The target is the small ribosomal subunit protein bS6 from the Microgenomates group of bacteria. Its binding site is a face of strands mixing hydrophobic and charged side chains, bordered by loops and the edge of a helix.

Target sequence: MINTFPFVMIITMRSYELTLILNAGLDKSSQEKVLTKIKKIIDDSGGKMGKVEEWGKRQLSYPIKKQKEGVYLLLTLELEGKEAKKIEEKLKLEESVLRHLLIRKE

The starting design is a minibinder of 69 residues with three helices: QSERERRKRWAAAGIIGAIEGGKPHMEYLLENEEEFLEILKEEAEEEGVESALKLLEEVIEDAKEALSQ

The predicted pose of the binder on its target:
Amino acid sequence: MINTFPFVMIITMRSYELTLILNAGLDKSSQEKVLTKIKKIIDDSGGKMGKVEEWGKRQLSYPIKKQKEGVYLLLTLELEGKEAKKIEEKLKLEESVLRHLLIRKE
Amino acid sequence: QSERERRKRWAAAGIIGAIEGGKPHMEYLLENEEEFLEILKEEAEEEGVESALKLLEEVIEDAKEALSQ
């Protein structure tokens, strides 16, 4: 390189784990639509949704939004750090998402 | 895994356990409430993401209410 190439596009991507507990009253088609919507939210933020682990339907210790069961998913995400809070806020608006838990991986 | 990552995973497991694991897991969460809060307050301060801390606070309240019934 005639000079050290200063790569101008620096996007600081961080890895996260996202646990989702979805409304278990949804049929399979509706659950897939919710996951697709979440993927779009992530993609629109410039992030990437990685591995999706389906843990299945489980009983809840106490009702959440009047639901006694939830469908559990564990996702890995790559996000810009500044986008993580925005993702959390959008997930709060999703009626079908009973709970979400986002933590940064090291 | 770093020690910090292990502690965060421990706190996350505590939250999830309380939500799905019934009375013993809710009791375990409450027994470790202060440590979990410390871990997730640090995460919120360092990463600017507060949802894990806020969820922990909600689950603590829910567990206390559920166990009192």

All structures and effects on binding here come from a prediction model, so they are plausible estimates rather than measurements. Each variant is compared with the parent sequence, the best design up to that point.

## Alanine at 58

What happens when the binder's third helix changes E to A at position 58, where glutamate forms a salt bridge with the target's R99?

Computed binding stays about level, and the swap is not kept. Alanine makes no steady target contact, so the bridge seems dispensable in this setting.

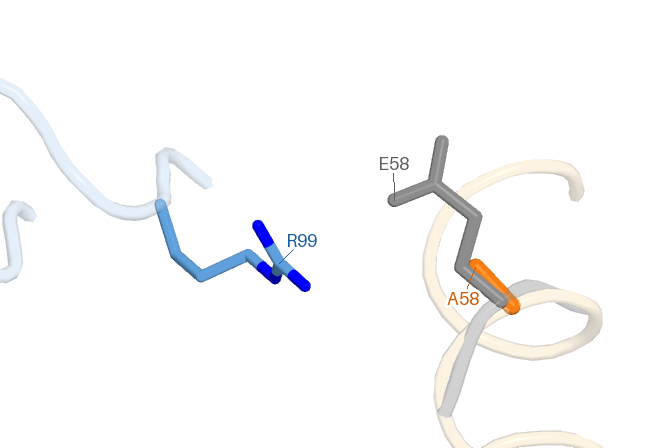
E to A at position 58 near R99, with the old side chain gray, the new one orange and the target's residues blue. In every panel, a dashed line is a polar contact in that particular model; a bond that most other predictions lack is treated as absent in the text.

## Phenylalanine at 55

The binder's L55 rests against the target's R99 and L101. How does L to F at position 55 fare?

The variant is predicted to bind far worse and is dropped. It has no reliable placement on the target, perhaps because a rigid ring cannot fit the space leucine fills.

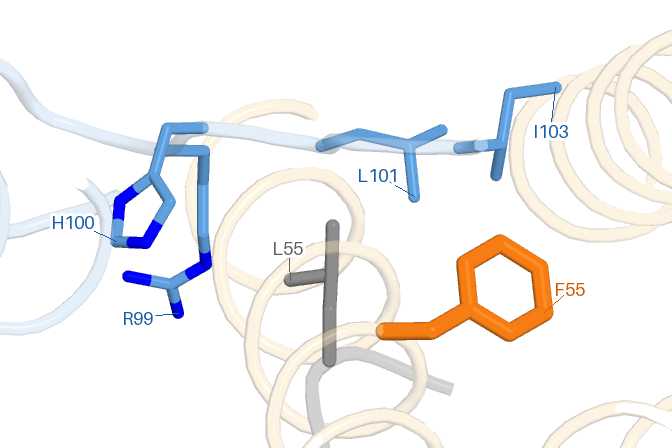
L to F at position 55, overlaid on the parent's pose, with the target's R99, H100, L101 and I103.

## Leucine at 16

In the binder's first helix, I16 touches the target's T19 and L101. What does I to L at position 16 do?

The modelled interface improves, and this variant becomes the parent sequence. Leucine keeps the same partners, while the binder's A12 now meets the target's I103. Leucine suits helices well, and its different branching may seat this one more snugly.

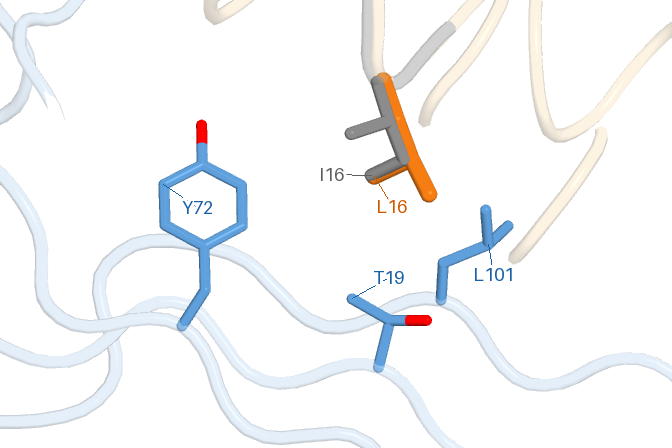
I to L at position 16, with the target's T19, Y72 and L101.

## Glycine at 18

The binder's A18 hydrogen-bonds through its backbone to the target's S61. What follows from A to G at position 18?

Computed binding goes down sharply, and alanine stays. The variant's position on the target is uncertain. Glycine could make the same bond, but its flexibility may loosen the helix that presents it.

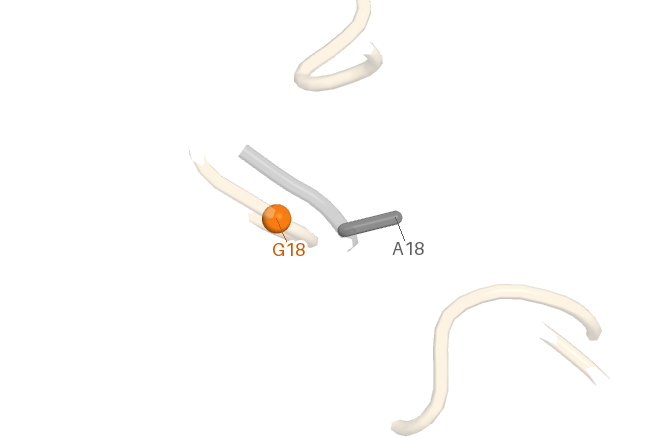
A to G at position 18, overlaid on the parent's pose, with no target residue close enough to be drawn.

## Alanine at 43

In the binder's second helix, E43 only grazes the target's R104. What comes of E to A at position 43?

The swap is expected to reduce affinity greatly and is discarded. No dependable complex emerges. So faint a contact does not explain this, though attraction to the nearby arginine might contribute.

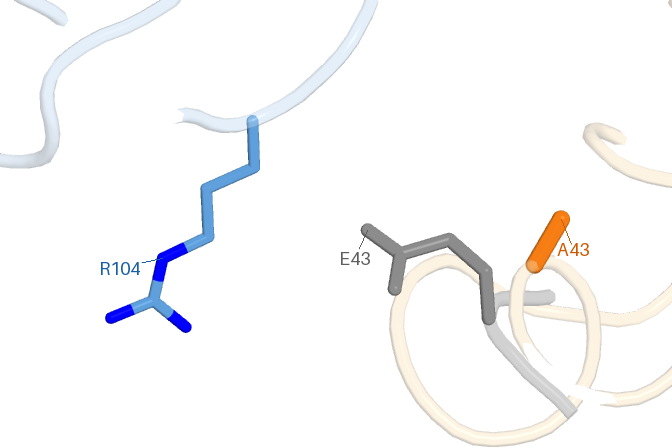
E to A at position 43, overlaid on the parent's pose, with the target's R104.

## Histidine at 47

The binder's E47 forms salt bridges with the target's R14 and R104. What is the effect of E to H at position 47?

The modelled interface deteriorates severely, so glutamate remains. The binding arrangement becomes unreliable, probably because a mostly neutral histidine cannot replace an acid between arginines.

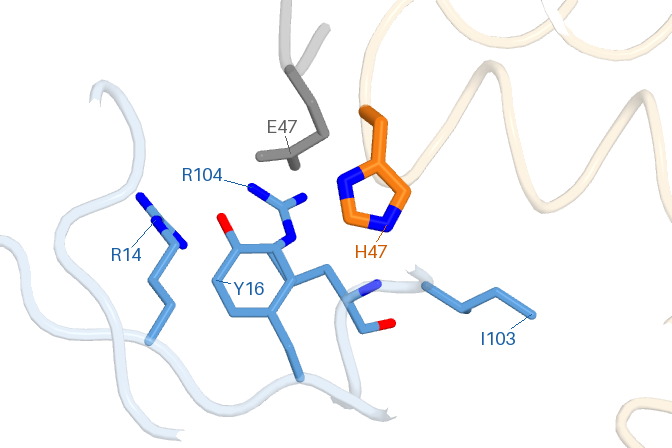
E to H at position 47, with the target's R14, Y16, I103 and R104.

## Histidine at 5

The binder's E5 lies against the target's E106, bonding to its backbone despite their like charges. How does E to H at position 5 turn out?

It is predicted to weaken binding greatly and is set aside. The model cannot place this variant with confidence. The ring may fit poorly beside the end of the target's chain, but the cause is unclear.

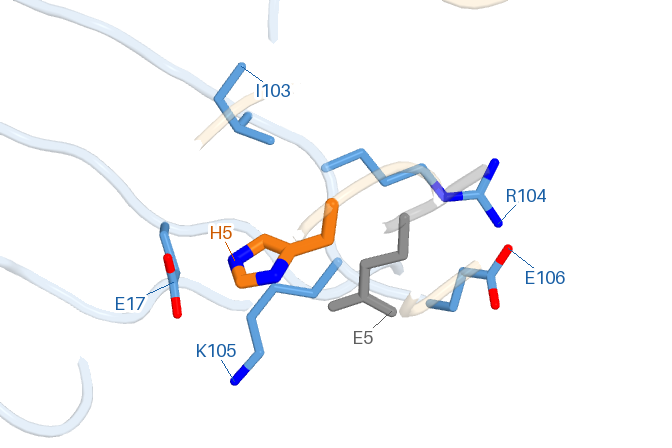
E to H at position 5, overlaid on the parent's pose, with the target's E17, R104, K105 and E106.

## Histidine at 9

The binder's R9 makes a salt bridge with the target's E17, close to the target's positive K105. What about R to H at position 9?

Computed binding falls steeply, and arginine is retained. No trustworthy pose is found. Histidine probably lacks the reach and charge to hold the target's E17.

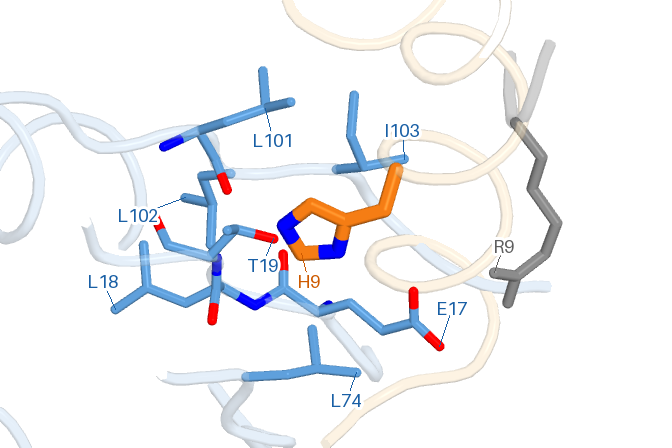
R to H at position 9, overlaid on the parent's pose, with target residues including E17, T19, L101 and I103.

## Arginine at 20

The binder's E20 leans on the target's R58 in a salt bridge. What does reversing the charge, E to R at position 20, bring?

Predicted binding hardly moves, and the parent sequence stands. The new arginine sits near the like-charged R58, but it also touches the target's Y72 and bonds through its backbone to the target's S61. These gains may offset the lost bridge.

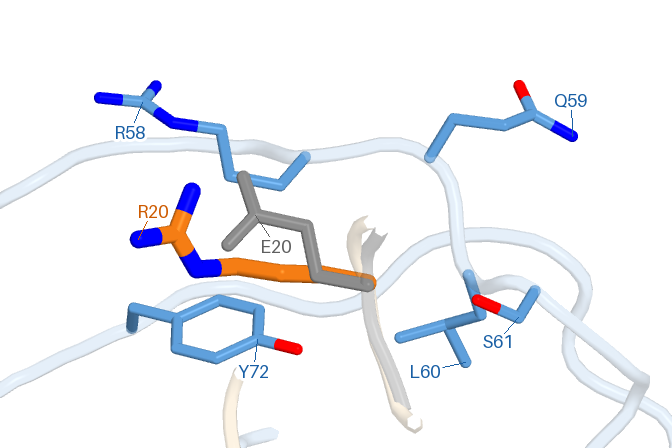
E to R at position 20, with the target's R58, S61 and Y72.

## Glutamate at 62

The binder's D62 touches the target's Y62 and forms a salt bridge with its R99. How does D to E at position 62 compare?

This swap is expected to enhance affinity and is carried forward. Glutamate keeps the tyrosine contact but gives up the bridge. The binder's A12 and I15 now reach the target's L101, and its I19 meets the target's Y62, suggesting that the longer acid lets the helices settle better.

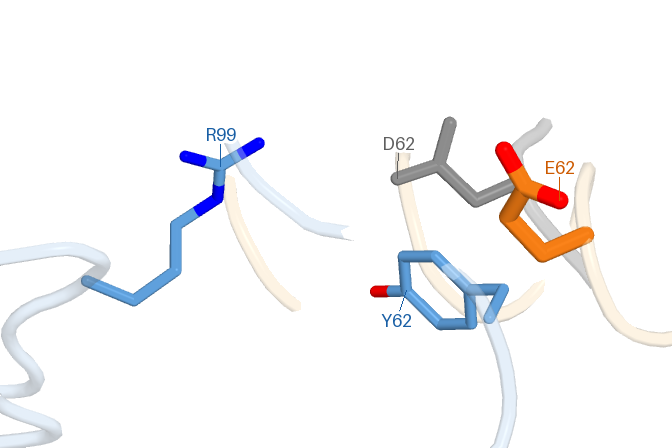
D to E at position 62, with the target's Y62 and R99.

## Alanine at 58, alongside E62

The binder's E58 now lies against the target's Y62 and hydrogen-bonds to it, besides bridging to R99. What does E to A at position 58 do here?

The variant is predicted to bind much worse and is dropped. Alanine again has no steady partner, and the binder's I19 loses the target's Y62. With position 62 no longer bridging to R99, the binder's E58 has probably become harder to spare.

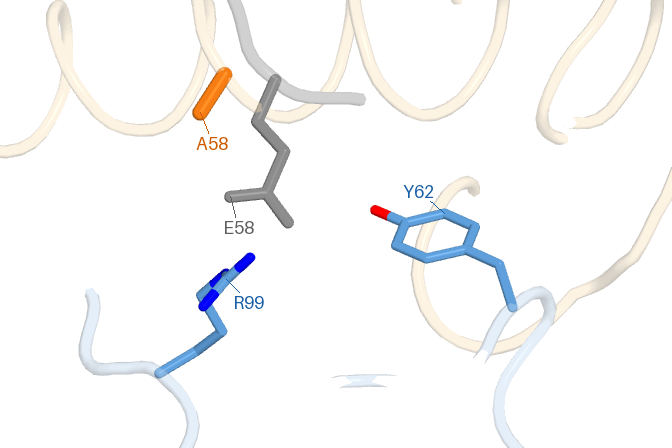
E to A at position 58, with the target's Y62 and R99.

## Leucine at 19

The binder's I19 touches the target's I21 and Y62, and its backbone bonds to the target's S61. What results from I to L at position 19?

Computed binding goes down, so isoleucine stays. The backbone bonds survive, but leucine misses both side chains, and the binder's A12 and I15 leave the target's L101. Isoleucine's shape seems to fit this parent better.

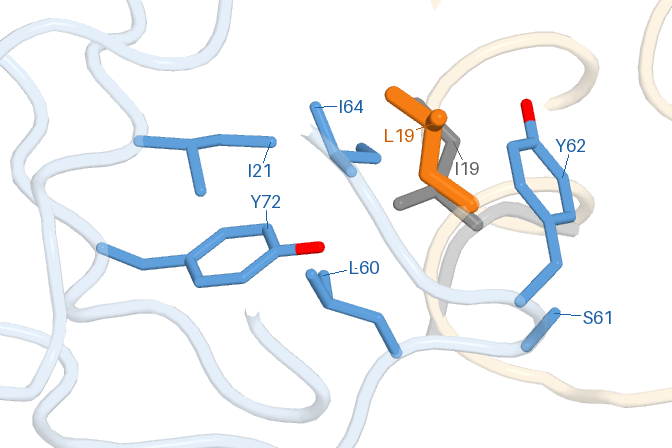
I to L at position 19, with the target's I21, S61 and Y62.

## Arginine at 49

In a binder loop, V49 contacts the target's A84, E88 and L102. What happens with V to R at position 49?

The swap is predicted to strengthen binding and joins the parent sequence. Arginine keeps those partners and adds the target's K85, a salt bridge with E88 and a hydrogen bond to the backbone of L102. The binder's E47 also gains the target's Y16. Arginine's reach and charge likely outweigh the backbone bonds to E88 lost at binder positions 50 and 51.

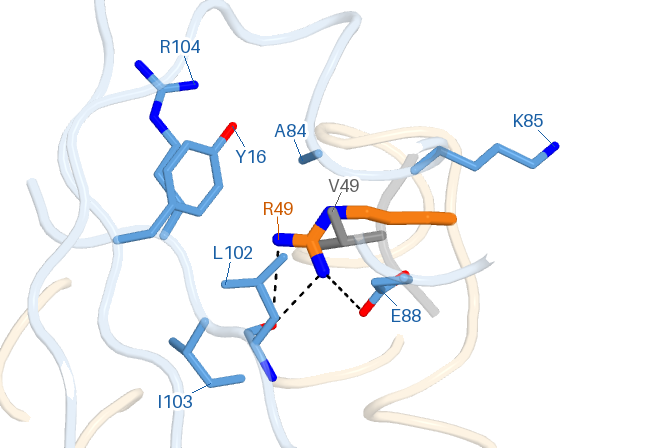
V to R at position 49, with the target's Y16, A84, K85, E88 and L102.

## Leucine at 19, alongside R49

The binder's I19 still touches the target's I21 and Y62 and bonds to S61. How does I to L at position 19 fare in this parent?

Computed binding is essentially unchanged, and the swap is not adopted. Leucine again misses the target's I21, but now holds Y62 along with the backbone bonds, which may be why it is tolerated.

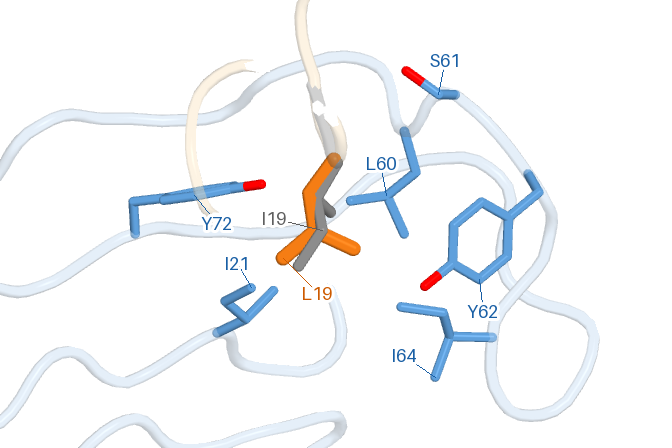
I to L at position 19 in the parent carrying R49, with the target's I21, S61 and Y62.

## Glutamine at 49

The binder's R49 spans the target's A84, K85, E88 and L102. What does R to Q at position 49 do?

The modelled interface deteriorates badly, and arginine remains. Glutamine only brushes the target's Y16, A84, E88 and L102. It apparently offers neither valine's compact packing nor arginine's salt bridge.

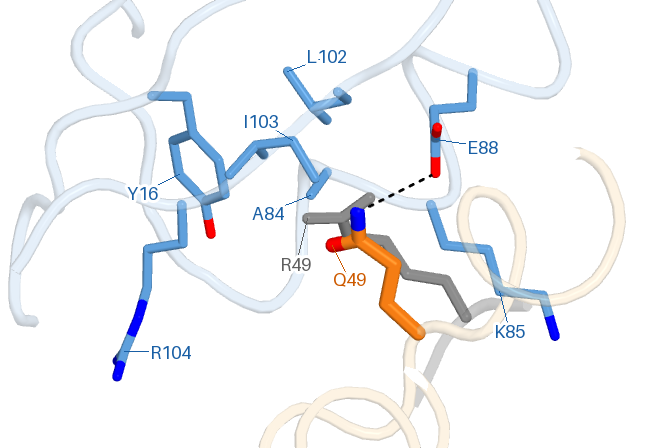
R to Q at position 49, with the target's Y16, A84, E88 and L102.

## Lysine at 51

The binder's S51 hydrogen-bonds to the target's E88. What comes of S to K at position 51?

A large loss of affinity is expected, so serine is kept. The variant finds no convincing placement. Although lysine complements the acid's charge, it may be too long here or compete with the binder's R49.

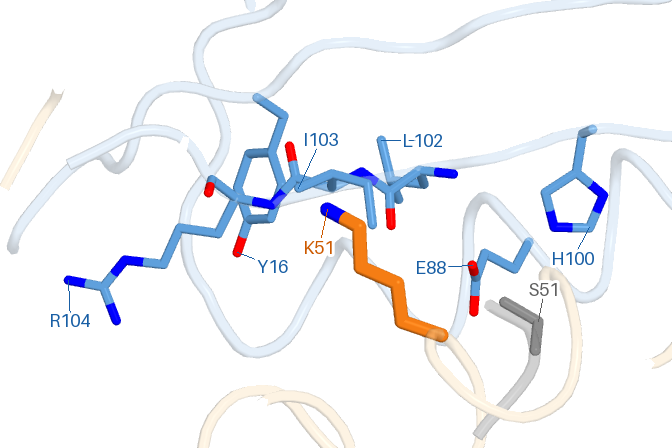
S to K at position 51, overlaid on the parent's pose, with target residues including E88, H100 and L102.

## Serine at 5

The binder's E5 now rests against the target's K105. What follows from E to S at position 5?

Predicted binding holds about steady, and the parent sequence is retained. Serine hydrogen-bonds to the backbone of K105. An acid seems unnecessary here, so histidine's earlier result may reflect its shape, though the parents differ.

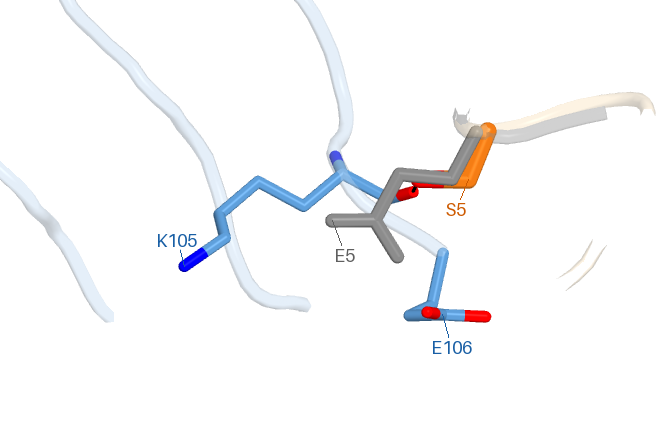
E to S at position 5, with the target's K105 and E106.

## The resulting design

The best design combines I to L at position 16, D to E at position 62 and V to R at position 49. It is predicted to bind far better than the start, with a confidently modelled interface.

Final sequence: QSERERRKRWAAAGILGAIEGGKPHMEYLLENEEEFLEILKEEAEEEGRESALKLLEEVIEEAKEALSQ

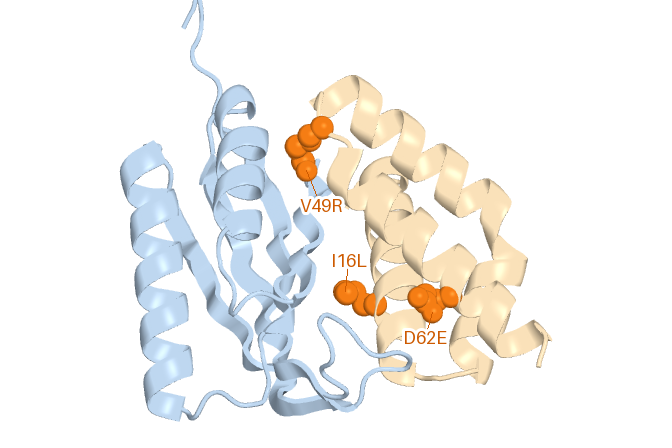
The final complex, with the target pale blue, the binder pale orange and the side chains that differ from the start as orange spheres.

## What this target wants

Around the target's T19, I21 and L101, the predictions favor aliphatic binder side chains: leucine at 16 and 55, and isoleucine at 19, where leucine is at best equal. Alanine is preferred to glycine at 18, whose backbone meets the target's S61.

They also favor matched charges: binder arginines at 9 and 49 for the target's E17 and E88, and glutamates at 43 and 47 near its R104. Binder glutamates at 58 and 62 suit the target's Y62, with E58 also holding R99. A small serine at 51 suits the target's E88.

Binder position 20 tolerates a charge reversal, and position 5 accepts serine. The predictions argue against histidine at 5, 9 or 47, phenylalanine at 55, lysine at 51, glutamine at 49, and alanine at 43 or, once 62 is glutamate, at 58.